Reading the interface between a minibinder and a DNA repair protein

The target is a Bacillaceae methylated-DNA--protein-cysteine methyltransferase: MKGYYQSPIGWIEVIGSEKGISGVSFTDAAEKESDCHPYIERCIQELDDYFKGEKPFFTVPIDGNGTVFQQKVWSEVNCIPFGQTASYSKIADKIGSPQASRAVGMANGKNKLGILIPCHRVIGKNSSLTGYAWETWRKQWLLNHEKKMLGERNHLNIAKRNSELKS

The starting binder has 86 residues: SSFMEIDNAVEEFKVVVEEFADKLEKAGKYKAALALLKGGKSALRSFAKKNLANHSKKEQKKIFDEIDEFFDDYINDVREELRANQ

Folding the sequences together gives this model.
């Protein structure tokens, strides 16, 4: 099953199985029709919500495959909150392999579920953008997008707090 | 052995070798780290060649490329560290 979403940073191909979403990747492919399937439609809607800044999380089921080590890495990457980042060494610490930051970086770069598993939120030493599967400029754009949306949320919280104080 | 079992074994070996190489680098023992990484690459390629002989060429290529990518990048970085500390 396949679907396509036009994002601000390129076309995204969505691949699904009966268990869930198994691929989300940037593609050079021309505009194509999406298959009619609940998981494909839900994933595309959640991607649209993410890029519009309307919902900072994904709920569509995923069906990812990888080595035991890759699965450990991707599980920890998935815990990095929207608008935050983590170092490769911090991920290595959390999975019990504190000396294996390079293996973590390689596993992060092998992520098949871009954005859904937020590999763009893992950064190297000195905020290096290495270890990303789909070009460093896309990684930077996604990080900036999340910072912008987090800043807009903070402004709304300040406005709400001020409204509550006026009485 | 299944392809996934071999893929897992290769990954675990890379992790173990990196753990030892990282300790040597932090101790400033760059020549020892290089020797370890080169030996580890050779041993892992020999393991993969033996265990993937009856697997598809696509599966063989995947594993050899992953070995070469990991070790060659690491070896290059340690060589730069060695030169910078001479």
């Amino acid at each position: 099953m396949k679907g396509y979403y036009q994002s601000p940073i390129g076309w995204i191909e969505v691949i699904g199985s009966e268990k869930g979403i198994s691929g989300v990747s940037f593609t050079d492919a021309a505009e194509k029709e999406s298959d009619c399937h609940p998981y494909i439609e839900r994933c595309i809607q959640e991607l649209d919500d993410y890029f519009k800044g309307e919902k900072p999380f994904f709920t569509v089921p995923i069906d990812g495959n990888g080595t035991v080590f890759q699965q450990k890495v991707w599980s920890e990457v998935n815990c990095i909150p929207f608008g935050q980042t983590a170092s490769y060494s911090k991920i290595a610490d959390k999975i019990g392999s504190p000396q294996a930051s390079r293996a973590v970086g390689m596993a992060n770069g092998k992520n098949k579920l871009g954005i859904l598993i937020p590999c763009h939120r893992v950064i190297g030493k000195n905020s290096s953008l290495t270890g990303y599967a789909w070009e460093t400029w896309r990684k930077q754009w996604l990080l900036n997008h999340e910072k912008k949306m987090l800043g807009e949320r903070n402004h709304l919280n300040i406005a709400k707090r001020n409204s509550e104080l006026k009485s | 052995s299944s392809f996934m079992e071999i893929d897992n074994a290769v990954e675990e070996f890379k992790v173990v070798v990196e753990e030892f190489a990282d300790k040597l680098e932090k101790a400033g023992k760059y020549k020892a780290a290089l020797a370890l990484l080169k030996g580890g690459k050779s041993a892992l390629r020999s393991f993969a060649k033996k265990n993937l002989a009856n697997h598809s060429k696509k599966e063989q290529k995947k594993i050899f490329d992953e070995i070469d990518e990991f070790f060659d990048d690491y070896i290059n970085d340690v060589r730069e560290e060695l030169r910078a500390n001479q």

The site comprises target residues Gly66 to Gln70, Ser97, Gln99 to Ala103, Met106 and Lys110, faced by the binder's first and third helices. All structures and binding outcomes here are computed predictions, not measurements. Each candidate makes one swap in the template, the best binder so far.

1. Binder Glu19, in the first helix, rests against target Gln99. With Glu19→Gln, would the binder hold on more firmly? No, far less firmly, by prediction. No reliable bound arrangement emerges. Glutamine has nearly the same shape, so the lost negative charge may be what matters.

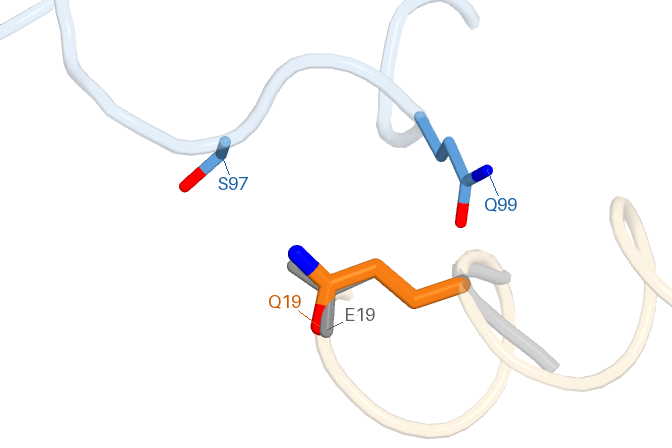
Glu19→Gln is shown with the old side chain gray, the new one orange, and target Ser97 and Gln99 blue. Only one of the repeated predictions is pictured each time, with dashes for its possible hydrogen bonds; some don't hold up in repeat predictions, and the text doesn't count them.

2. Binder Glu11, also in the first helix, touches target Phe69. How does Glu11→Ile affect recognition of the target? Predicted recognition suffers greatly. The binder cannot be placed with confidence. A hydrophobic residue might seem to suit an aromatic neighbour, but this position appears to need a polar or acidic tip.

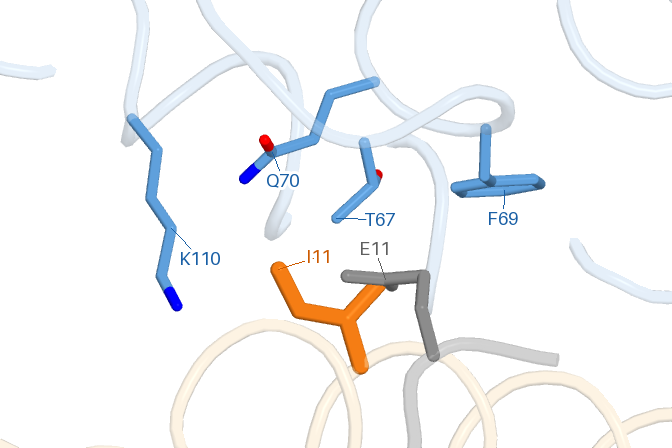
Glu11→Ile is shown with target Thr67, Phe69, Gln70 and Lys110.

3. In the first helix, binder Glu18 touches target Gln99, Ala100 and Arg102 and hydrogen-bonds to the backbone of Ser101, Arg102 and Ala103. Is the Glu18→Asn candidate a stronger binder than the template? Yes, it is predicted to be stronger, and it becomes the template. Asn18 bonds to the target backbone at Gln99, Arg102 and Ala103 and still touches Ala100. Its shorter side chain can both donate and accept hydrogen bonds, which probably suits this junction of loop and helix.

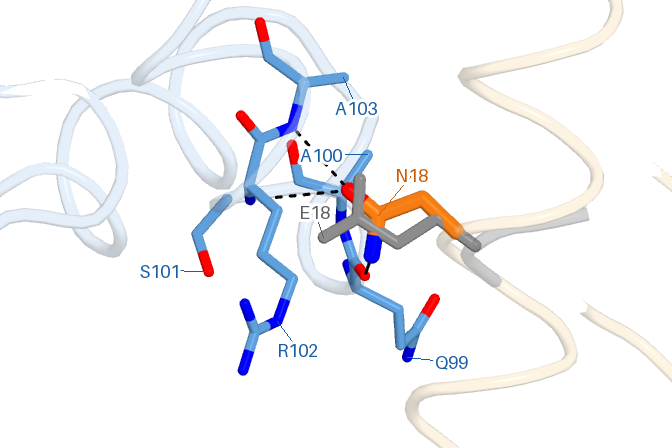
Glu18→Asn is shown with target Gln99 through Ala103.

4. Binder Glu11 now lies against target Thr67 and Phe69. Would Glu11→Asp give a firmer hold? No, the modelled hold is looser. Asp11 instead meets target Gln70, Met106 and Lys110. Binder Asp7 trades target Thr67 for Lys110, and binder Asn8 loses its backbone bond to target Val68. The binder seems to shift into a less favourable position.

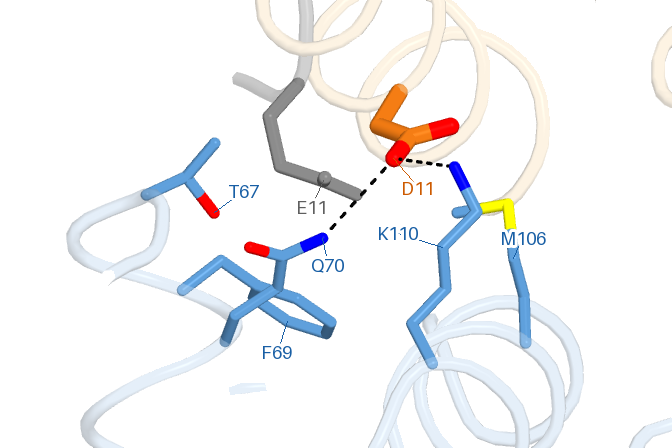
Glu11→Asp is shown with target Thr67, Phe69, Gln70, Met106 and Lys110.

5. Binder Phe70, in the third helix, nestles against target Arg102, Ala103 and Met106. What does Phe70→Trp do to recognition? Computed recognition falls sharply. There is no trustworthy complex to inspect, but the larger ring may not fit where phenylalanine does.

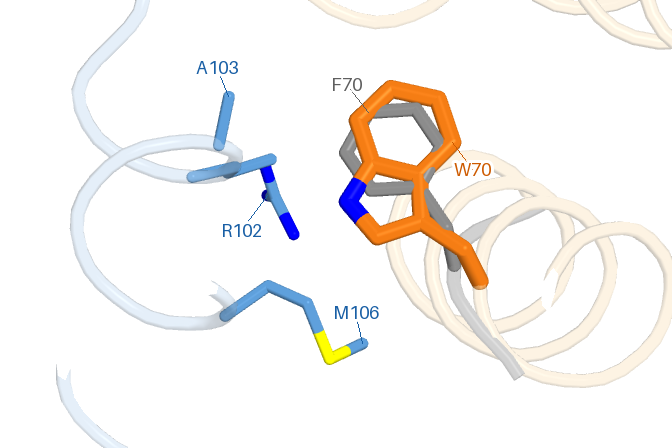
Phe70→Trp is shown with target Arg102, Ala103 and Met106.

6. One turn along, binder Tyr74 leans on target Arg102. Does Tyr74→Glu make a stronger binder? No, predicted binding is far weaker. The candidate finds no dependable placement. An acid could pair with arginine, but apparently cannot replace what tyrosine supplies here.

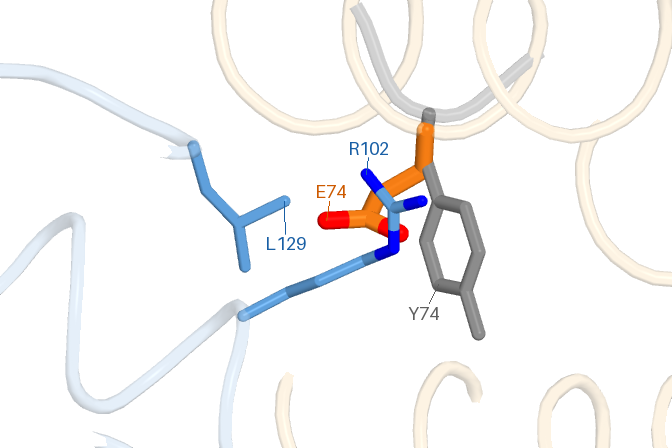
Tyr74→Glu is laid onto the template's pose beside target Arg102 and Leu129.

7. Binder Glu19 still contacts target Gln99. Would the binder grip more firmly with Glu19→Ile? No, the expected grip is much weaker. How it would sit on the target is uncertain. Both a polar and a hydrophobic neutral replacement fare badly, again suggesting a role for charge, although Glu19 shows no salt bridge to the target.

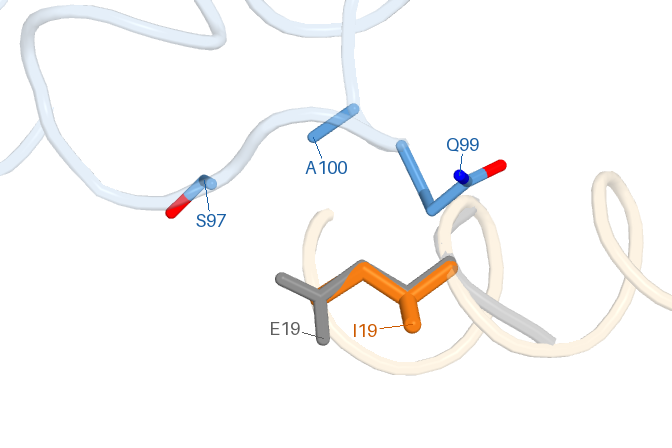
Glu19→Ile is shown with target Ser97, Gln99 and Ala100.

8. Binder Glu11 sits against target Thr67 and Phe69. How does recognition respond to Glu11→Leu? It is predicted to suffer badly. No convincing complex forms. Leucine suits helices better than isoleucine does, so their shared problem is more likely the missing carboxylate than a disturbed helix.

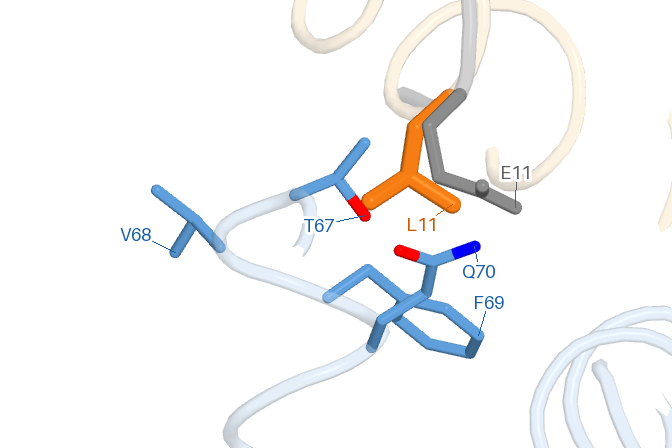
Glu11→Leu is laid onto the template's pose beside target Thr67 through Gln70.

9. Binder Asp7, early in the first helix, touches target Thr67. Is the Asp7→Asn candidate stronger than the template? No, it is about equivalent in predicted binding, and the swap is not kept. Asn7 makes the same contact, which suggests that charge matters little here.

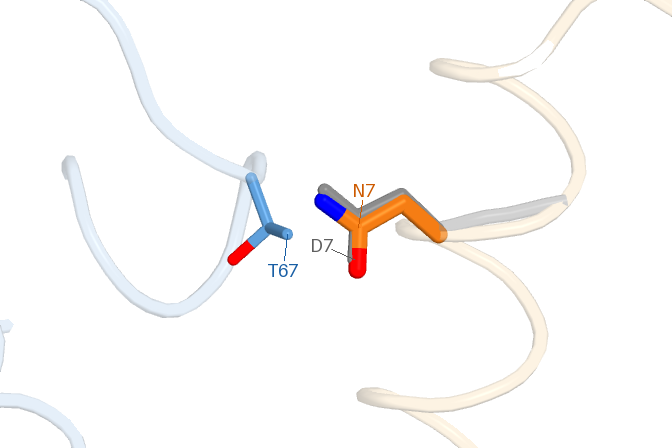
Asp7→Asn is shown with target Thr67.

10. Binder Glu66, in the third helix, lies against target Met106. Would Glu66→Asp tighten the hold? Yes, the computed hold is firmer, and this candidate becomes the template. Asp66 keeps that contact and adds a salt bridge to target Lys110, while binder Glu11 gains a hydrogen bond to target Thr67. The shorter side chain probably positions its charge better for the lysine.

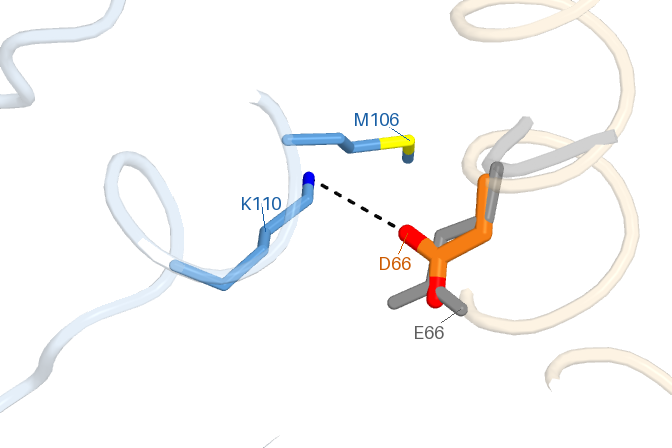
Glu66→Asp is shown with target Met106 and Lys110.

11. Binder Tyr74 remains against target Arg102. What is the effect of Tyr74→Phe on recognition? Modelled recognition is far poorer. The bound arrangement becomes unreliable. Only the hydroxyl is removed, so the ring alone seems insufficient, though the contacts do not reveal why.

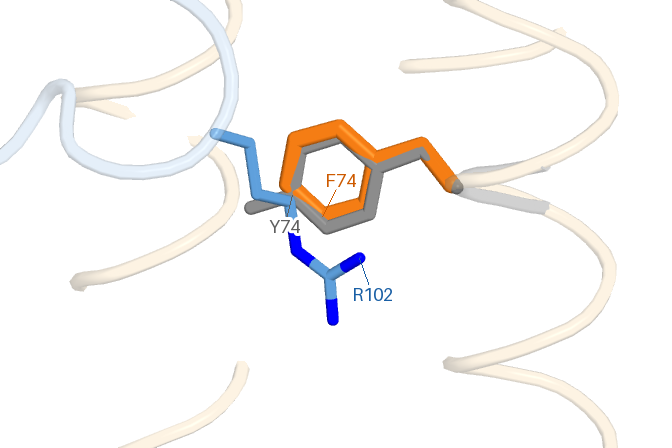
Tyr74→Phe is laid onto the template's pose beside target Arg102.

12. Binder Asp66 touches target Met106 and pairs with Lys110. Does the Asp66→Ser candidate bind more strongly? No, it is predicted to be weaker. Ser66 only grazes the methionine, the salt bridge disappears, and binder Glu11 loses its hydrogen bond to target Thr67. Shortness evidently is not enough, and the likely requirement is a well-placed negative charge.

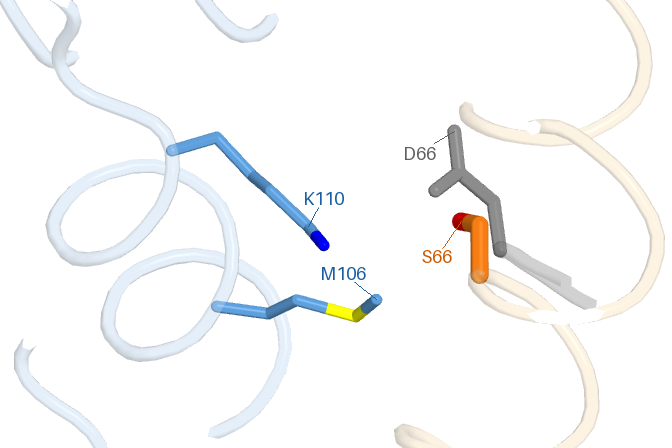
Asp66→Ser is shown with target Met106 and Lys110.

13. Binder Phe20, in the first helix, makes no lasting contact with the target. How does Phe20→Lys change recognition? Predicted recognition improves, and the swap joins the template. Lys20 has no consistent target partner either, so contacts do not explain the gain. An indirect effect on how the binder's helices sit is one possibility.

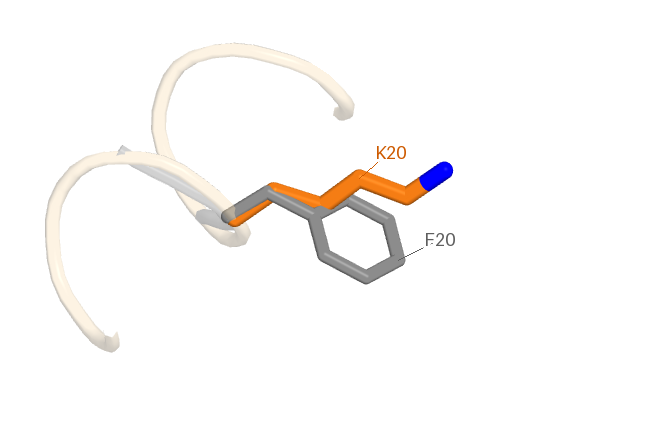
Phe20→Lys is shown with no target residue near enough to draw.

14. Binder Glu11 now hydrogen-bonds to target Thr67 and touches both Thr67 and Phe69. On this template, does Glu11→Asp give a stronger binder? No, computed binding is about the same, and Glu11 stays. Asp11 preserves those contacts. The same swap was harmful in candidate 4, so its effect appears to depend on the rest of the binder, which now carries Asp66 and Lys20.

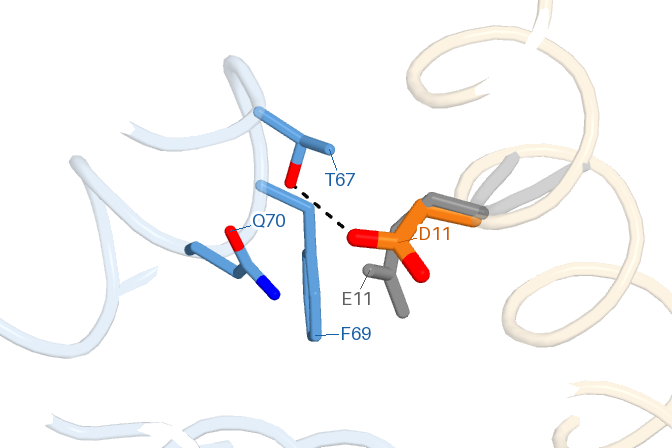
Glu11→Asp is shown with target Thr67, Phe69 and Gln70.

15. Binder Glu5, near the start of the first helix, has no persistent target contact. Would the binder hold more firmly with Glu5→Asp? No, it is expected to hold about as firmly as before, and the template is unchanged. Asp5 also stays out of the interface, which, with its unchanged charge, probably explains the result.

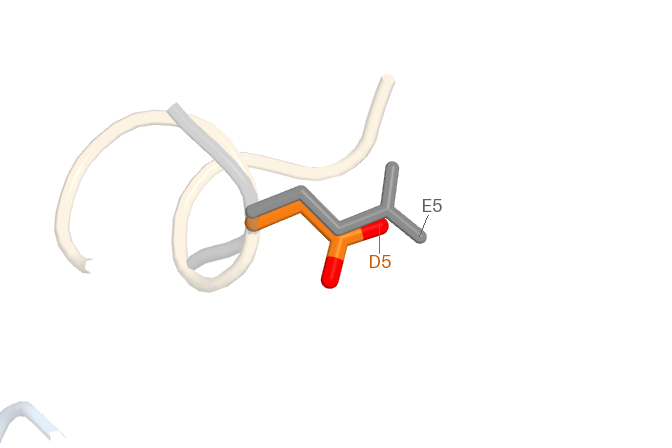
Glu5→Asp is shown with no target residue close enough to include.

The best design is candidate 13, which combines Glu18→Asn, Phe20→Lys and Glu66→Asp. It has a confidently modelled interface and is predicted to bind far better than the starting binder.

Its sequence is: SSFMEIDNAVEEFKVVVNEKADKLEKAGKYKAALALLKGGKSALRSFAKKNLANHSKKEQKKIFDDIDEFFDDYINDVREELRANQ

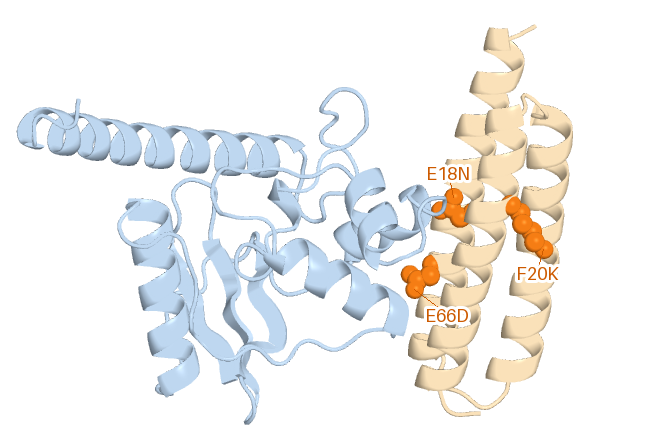
The final complex shows the target in pale blue and the binder in pale orange, with the swapped side chains Asn18, Lys20 and Asp66 as orange spheres.

On the binder's first helix, the predictions favour asparagine at 18 to hydrogen-bond with the target backbone at Gln99, Arg102 and Ala103. They also favour glutamate at 19 beside target Gln99 and an acid at 11 against target Thr67 and Phe69, with glutamate the safer choice. Lysine does better than phenylalanine at 20, despite making no steady target contact.

On the third helix, they favour phenylalanine at 70 and tyrosine at 74 against target Arg102, flanked by acids. Binder Asp66 pairs with target Lys110, while binder Glu69 and Asp77, neither of them varied, pair with target Lys110 and Arg102 respectively.

Binder positions 5 and 7 tolerate the conservative swaps tried. The predictions argue against hydrophobic residues at 11, neutral ones at 19, serine at 66, tryptophan at 70, and either glutamate or phenylalanine at 74.